The target was a ribosomal protein eL8/eL30/eS12/Gadd45 domain-containing protein from Eubacteriales.

Target sequence: MRNWRRRWSSLQNRKVWGYLGLAARAGKAVSGSFCVERSVRRRRAKLVIVSQDASENTKKAFRDLCTYYKVPLYIFGSSDELGKTLGKEFRILAAIEDEGLARAAAGQLEQEPSIGGSKYGE

Starting nanobody, numbered sequentially along the chain: EVQLVESGGGLVQPGGSLTLSCAASGFTYPFATMAWYRQAPGKKRELVAAIFFYGKTKYMDSVKGRFTISRDNAKNSVYLQMNSLRAEDTAVYYCARVDRGISNTVSWGQGTLVTVSS

A model of the two together, with the target as the first chain:
Amino acid sequence: MRNWRRRWSSLQNRKVWGYLGLAARAGKAVSGSFCVERSVRRRRAKLVIVSQDASENTKKAFRDLCTYYKVPLYIFGSSDELGKTLGKEFRILAAIEDEGLARAAAGQLEQEPSIGGSKYGE
Amino acid sequence: EVQLVESGGGLVQPGGSLTLSCAASGFTYPFATMAWYRQAPGKKRELVAAIFFYGKTKYMDSVKGRFTISRDNAKNSVYLQMNSLRAEDTAVYYCARVDRGISNTVSWGQGTLVTVSS
Repeated sequence: MRNWRRRWSSLQNRKVWGYLGLAARAGKAVSGSFCVERSVRRRRAKLVIVSQDASENTKKAFRDLCTYYKVPLYIFGSSDELGKTLGKEFRILAAIEDEGLARAAAGQLEQEPSIGGSKYGE
Repeated sequence: EVQLVESGGGLVQPGGSLTLSCAASGFTYPFATMAWYRQAPGKKRELVAAIFFYGKTKYMDSVKGRFTISRDNAKNSVYLQMNSLRAEDTAVYYCARVDRGISNTVSWGQGTLVTVSS
């Protein structure tokens, strides 16, 4: 039997992917290590998503890069989900280059600290 | 090592005000949610207020309109302005830092006591 956290995580996944997909259709998303790194260095990226199944070396490299350039970075989802959202097969990295969509996605990715449980809207 | 140091607690009369501060250090990644929790004697620790990196805030219902959370990212600090204090606000207040963007770890301060009594 699935717990409430898995159920709410599934709903949050849909909203995050919705914003990323909208960014992609608007020409405001890039993916892949080279394009995401370039976007960050050129100060176009407003938010970076790294898949949970990315290597620890990749996570650290992009954490360091995003820290230097002051870009929020989130570990979220799988490389399969990221790829599907972008109309591609497999992606471990994506960036949103639109401020409004980045803020909307961040609002779904950020969650208050929980202690003894938490509630996420349906 | 992430360290959170709370200050500003004390004894105050009902209707009074206090400002809690929390200074955070020992991290390299700055994009975190900051929050205040409280725990009254014999009760569970509960979320009081949270402030997201982009500035969005959330409050428990009983403190809405009376408490204001804010942050100063340059000073790595978060604040809780508490106005119109009531006896039921008496608790140990804890600062928390949630690094949900990278590791989903939660760091806690040691707490500061707020006592609201006549």

All structures and binding outcomes described here were computed rather than measured.

The first candidate carried Y29G/T33P in the nanobody's CDR1 loop. Y29 had rested against target R63 and L73 and hydrogen-bonded to the L73 backbone, while T33 had only grazed target E110, Q111 and P113. In this variant, predicted recognition of the target was poorer than in the starting design, and no reliable binding pose emerged. Losing the tyrosine or constraining the backbone with proline could each have been responsible.

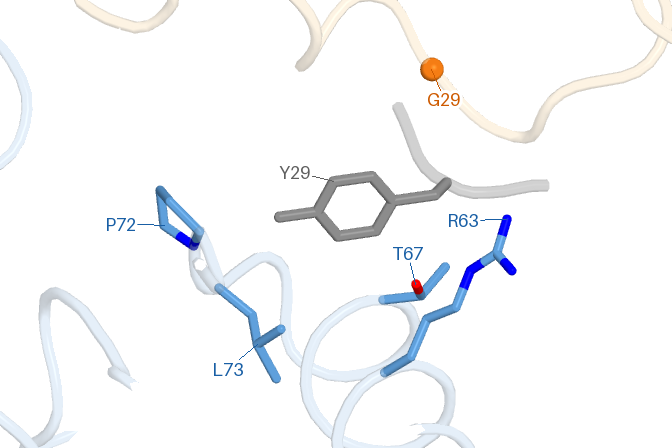
Y29G overlaid on the earlier pose, with the old side chain in gray, the new residue in orange and target R63, T67, P72 and L73 in blue. Dashes in these pictures mark polar contacts in a single prediction; the text goes by what most predictions agree on, which may be fewer bonds.

G101K placed a lysine in CDR3, where glycine had lightly touched target L73 and I75. The variant was predicted to be a worse binder than the current lead, still the starting design. Its position on the target was uncertain, but a long, charged side chain may have been hard to accommodate beside this hydrophobic strand.

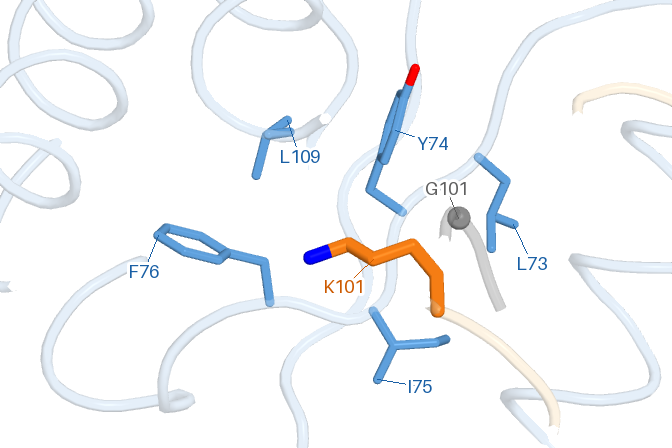
G101K beside target L73, Y74, I75, F76 and L109.

F31D replaced a CDR1 phenylalanine that had lain against target K70, V71 and P72. This candidate was expected to come out behind the current lead, and it could not be placed with confidence. Although aspartate can pair with lysine, this patch probably favored a ring able to cover the valine, the proline and the lysine's hydrocarbon stem.

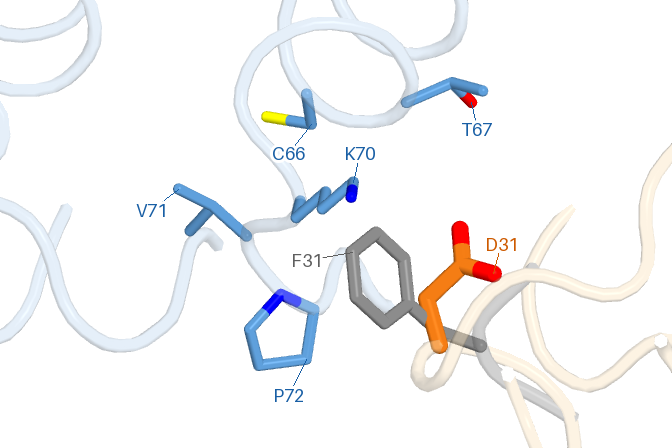
F31D beside target C66, T67, K70, V71 and P72.

F31Y/Y54N added a hydroxyl to the same ring and shortened Y54 in CDR2, which had contacted target P72, R103 and A106 and hydrogen-bonded to the backbone of target K46. In the prediction, the variant seemed to bind less strongly than the current lead. No dependable pose was obtained. Asparagine would cover less surface than tyrosine, but its effect could not be separated from that of F31Y.

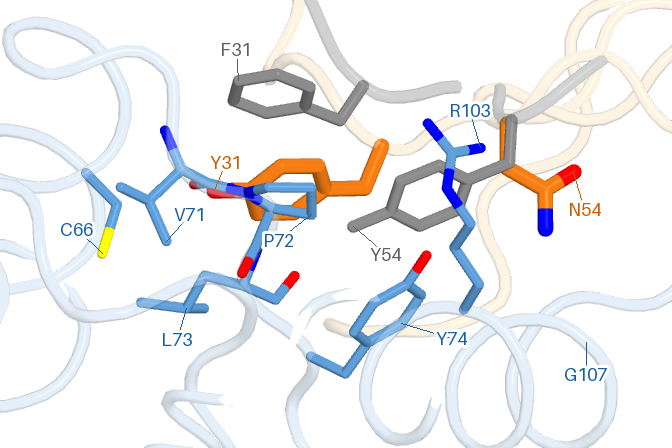
F31Y/Y54N overlaid on the earlier pose near target V71, P72, Y74 and R103.

G101A added a methyl group to the CDR3 glycine that had skimmed target L73 and I75. Modelled binding rose, and this candidate became the current lead. A101 packed against target R63. Given the result with lysine, the site appeared to suit a small side chain, and alanine may also have steadied the loop.

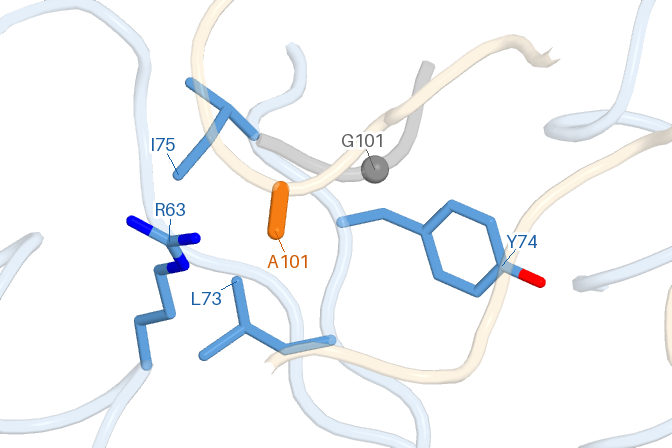
G101A beside target R63, L73, Y74 and I75.

I102Y, made on the G101A background, enlarged a CDR3 isoleucine that had leaned on target R63. Predicted recognition of the target was poorer than in the current lead. The tyrosine still touched R63, but the nanobody shifted, bringing its F52 against target E112 and its A101 backbone into a hydrogen bond with R63. These added contacts did not explain the decline, though the bulkier ring may have forced a less favorable fit.

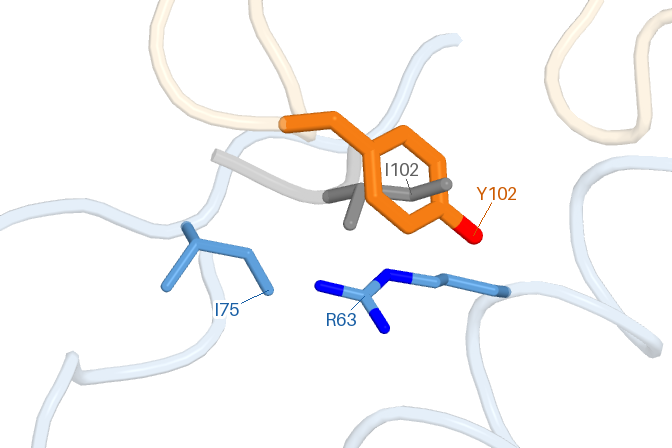
I102Y beside target R63 and I75.

F52L/Y54E altered CDR2, where F52 had contacted target E110 and Y54 had covered target P72, R103 and A106. The variant was computed to be a far worse binder than the current lead and had no well-defined pose. Any attraction between the glutamate and target R103 apparently failed to offset the removal of both aromatic rings, although neither mutation could be blamed individually.

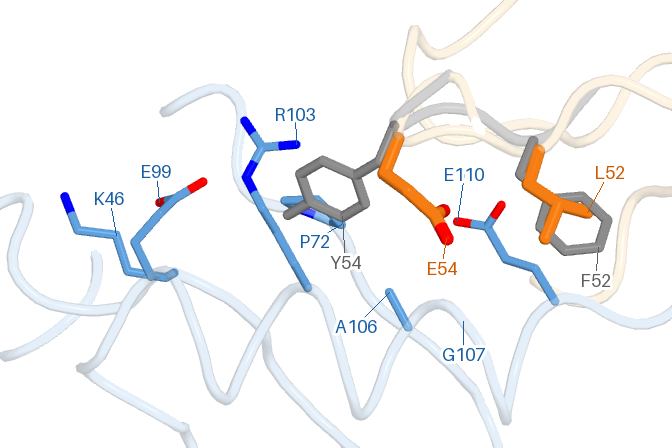
F52L/Y54E overlaid on the earlier pose near target K46, P72, R103, A106 and E110.

Y54W exchanged the tyrosine lying against target P72, R103 and A106 for a larger aromatic residue. The prediction put this candidate behind the current lead. Tryptophan reached the same target residues, but the pose moved, suggesting that the larger ring could be housed only by adjusting the rest of the interface.

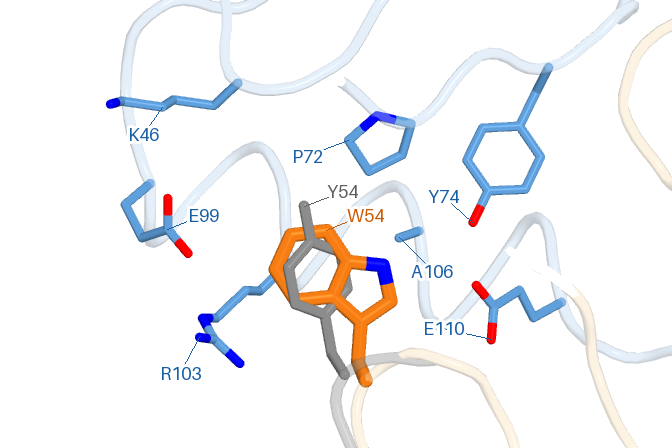
Y54W beside target K46, P72, R103 and A106.

R100L replaced a CDR3 arginine that had rested on target Y74. As modelled, the variant appeared to bind less strongly than the current lead, and its placement was unresolved. Leucine lacks both the reach of arginine and its flat guanidinium group, either of which might have mattered beside the target's aromatic ring.

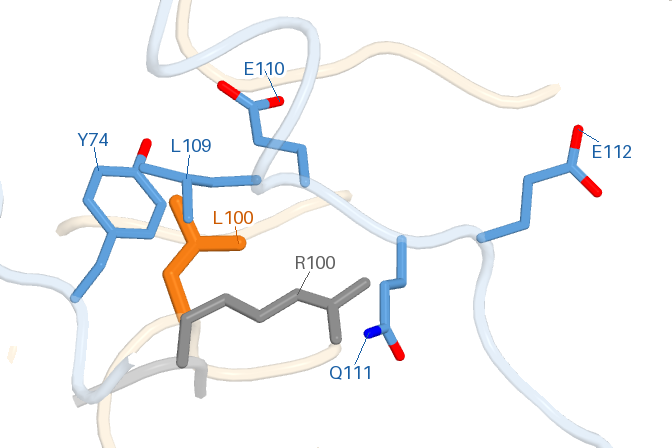
R100L beside target Y74, L109, E110, Q111 and E112.

Y54F removed only the hydroxyl from the CDR2 ring that contacted target P72, R103 and A106. Predicted binding dropped relative to the current lead. Phenylalanine kept the same packing partners, and the earlier hydrogen bond to target K46 was already absent from the current lead's structure. The contacts therefore left the result unexplained, although it suggested some value in a polar tip.

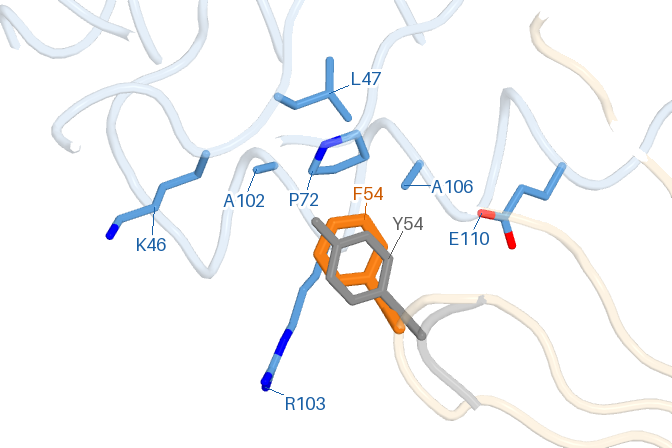
Y54F beside target K46, P72, R103 and A106.

R100Y put a tyrosine in place of the arginine lying on target Y74. Predicted recognition of the target improved, making R100Y/G101A the current lead. Y100 packed against target Y74 and E110, and its backbone hydrogen-bonded to that of target I75. As the pose shifted, nanobody F31 reached target C66 and T67, and nanobody F53 met target P72. Nanobody Y29 lost its hydrogen bond to target L73, and nanobody I102 left target R63. A long, flat side chain probably seated CDR3 against the target strand well enough to outweigh these losses.

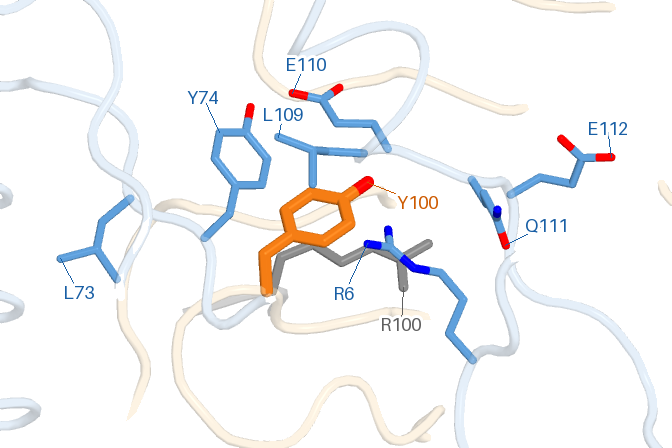
R100Y beside target L73, Y74, L109, E110 and Q111.

F53L/Y54R changed adjacent CDR2 residues. F53 had touched target P72 and made a backbone hydrogen bond to target E110, while Y54 had contacted target P72, R103 and A106 and again bonded to the target K46 backbone. The variant was predicted to be about as good a binder as the current lead and was not carried forward. L53 preserved the phenylalanine's interactions and added target Y74. R54 kept the K46 and A106 contacts, formed a salt bridge with target E99 and bonded through its backbone to E110, but lay near the like charge of R103. Elsewhere, nanobody Y29 and Y100 gained contacts with target D64 and Q111, respectively, and nanobody F31 lost target V71. The gains and penalties may have cancelled.

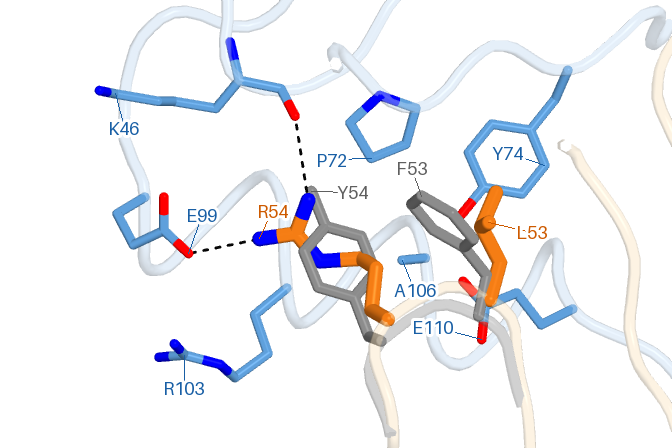
F53L/Y54R beside target K46, P72, Y74, E99, R103 and E110.

Y100L/N104G removed the CDR3 tyrosine that had engaged target Y74, I75 and E110, together with an asparagine in marginal contact with I75. This candidate was expected to fall far behind the current lead, and no trustworthy pose was found. The result agreed with the earlier leucine at position 100, though added flexibility from the glycine could also have contributed.

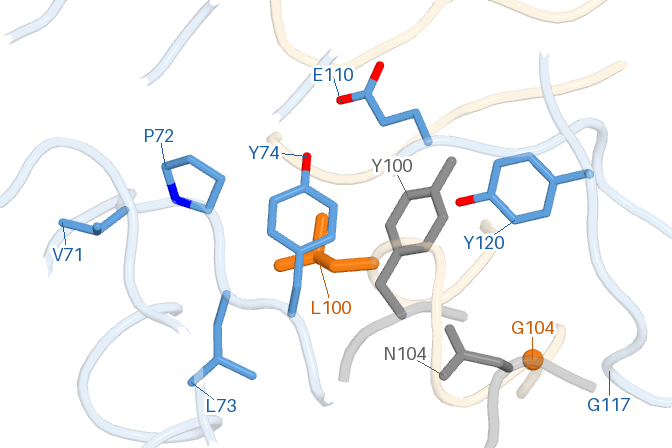
Y100L/N104G with target P72, L73, Y74, E110, G117 and Y120.

F52N/S103T replaced a CDR2 ring that had lain against target E110 and Q111, and a CDR3 serine with no persistent target contact. In the prediction, the variant seemed to bind far more strongly than the current lead, which it replaced. N52 both touched and hydrogen-bonded to E110, whereas T103 only brushed target K59 and I75. In the shifted pose, nanobody D99 formed a salt bridge with target R63, and nanobody Y29 and Y100 bonded to the backbones of target L73 and Q111, respectively. Nanobody F31 lost target C66 and T67, and nanobody A35 lost target P113. A small amide plausibly suited the glutamate better than a nonpolar ring had, but neither mutation was examined alone.

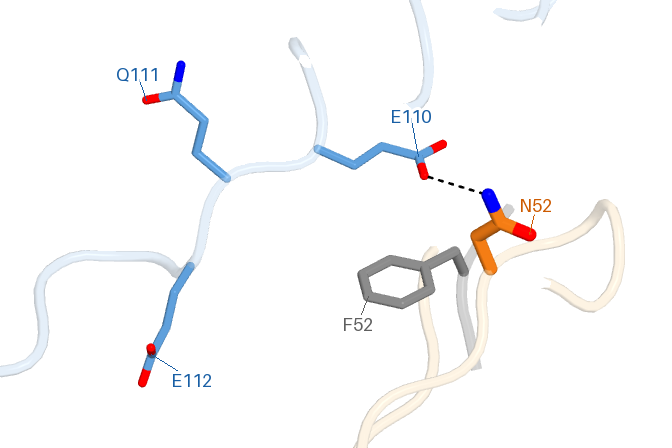
F52N beside target E110, Q111 and E112.

Y100V shortened the tyrosine that now spanned target Y74, E110 and Q111 and hydrogen-bonded to the backbones of target I75 and Q111. Modelled binding fell sharply from that of the current lead. Valine retained only the E110 contact. The nanobody moved, gaining interactions through its T33 and Y54, while its Y29, A101 and V106 parted from target T67, L73 and P113, respectively. Valine was probably too short to bridge the target's strand and loop as tyrosine had.

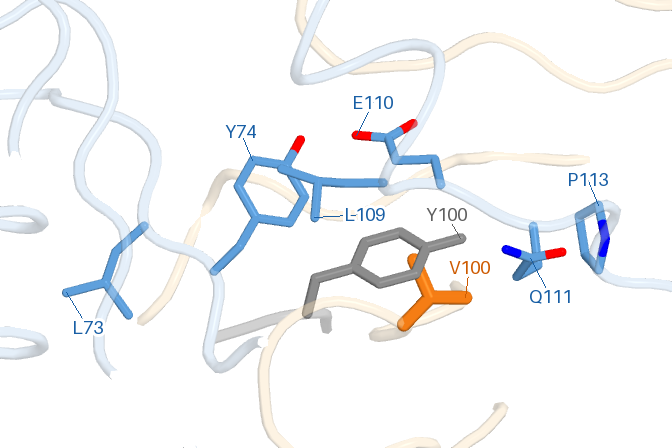
Y100V beside target L73, Y74, E110, Q111 and P113.

N52Q added a methylene to the CDR2 amide that had hydrogen-bonded to target E110. Predicted recognition was far poorer than in the current lead. Glutamine touched target G107 and E110, but its hydrogen bond went to the G107 backbone. In the altered pose, nanobody T33 bonded to E110 and nanobody Y37 to the target P113 backbone, while nanobody Y29 lost target R63. The amide's reach thus appeared to matter, and hydrogen bonds gained elsewhere did not compensate.

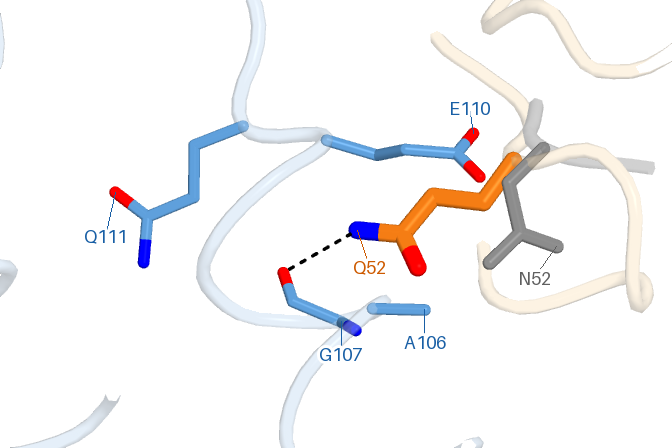
N52Q beside target A106, G107, E110 and Q111.

I102F introduced a ring at the CDR3 isoleucine, which was again resting on target R63. The variant was predicted to be a far worse binder than the current lead. Phenylalanine kept that contact, but the pose changed, and R63 lost both its packing with nanobody Y29 and its salt bridge with nanobody D99. Nanobody T33 and Y54 gained contacts with target E110 and A106, respectively. As with tyrosine, an aromatic residue here seemed to disturb the fit around R63.

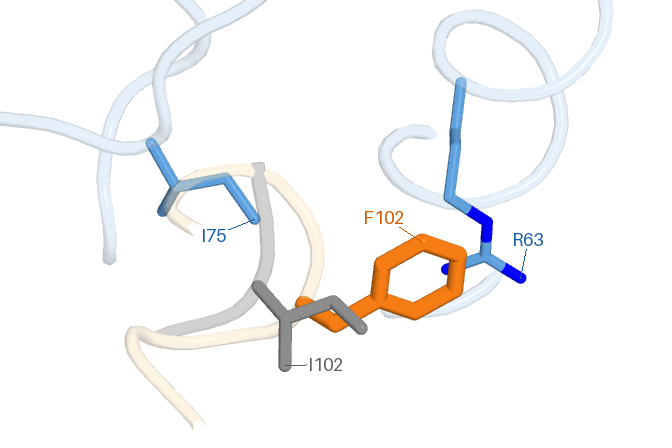
I102F beside target R63 and I75.

The best design overall was F52N/R100Y/G101A/S103T, which had a confidently modelled interface and was predicted to bind far better than the starting nanobody.

Final sequence: EVQLVESGGGLVQPGGSLTLSCAASGFTYPFATMAWYRQAPGKKRELVAAINFYGKTKYMDSVKGRFTISRDNAKNSVYLQMNSLRAEDTAVYYCARVDYAITNTVSWGQGTLVTVSS

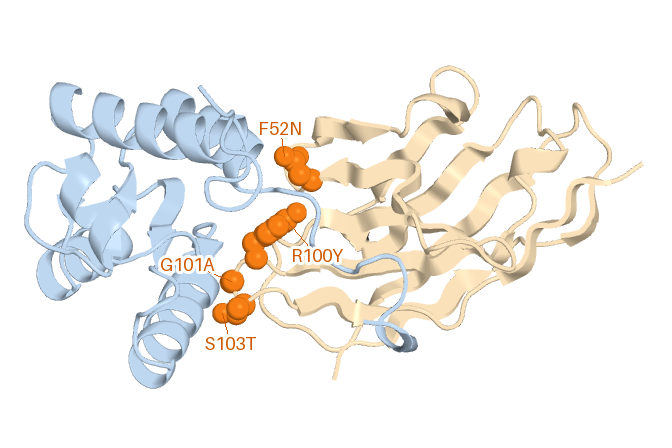
The final complex, with the target in pale blue, the nanobody in pale orange and the side chains of F52N/R100Y/G101A/S103T as orange spheres.

Taken together, the predictions favored a binder that engaged both the target's L73–I75 strand and its loop beginning at E110. Tyrosine at binder position 100 linked them through packing and hydrogen bonds to the target backbone, with a small alanine at 101 against the strand. A short amide at binder position 52 suited target E110, although its benefit was seen only alongside T103. Target R63 was best accommodated by the binder's aromatic Y29, acidic D99 and aliphatic I102. The predictions also favored phenylalanine at binder position 31 over target K70–P72 and tyrosine at 54 beside target R103, with arginine tolerated there when paired with F53L. Binder residues that were never varied completed the interface: V98 and V106 on target P113, framework L47 on target E112, and framework Y37, R45 and W108 on target I115.

The predictions disfavored aspartate at binder position 31, glutamine at 52, phenylalanine or tryptophan at 54, leucine or valine at 100, lysine at 101, and tyrosine or phenylalanine at 102. They also argued against Y29G/T33P, F31Y/Y54N and F52L/Y54E, each of which removed aromatic packing. New contacts alone were a poor guide, since several candidates gained them while predicted binding declined.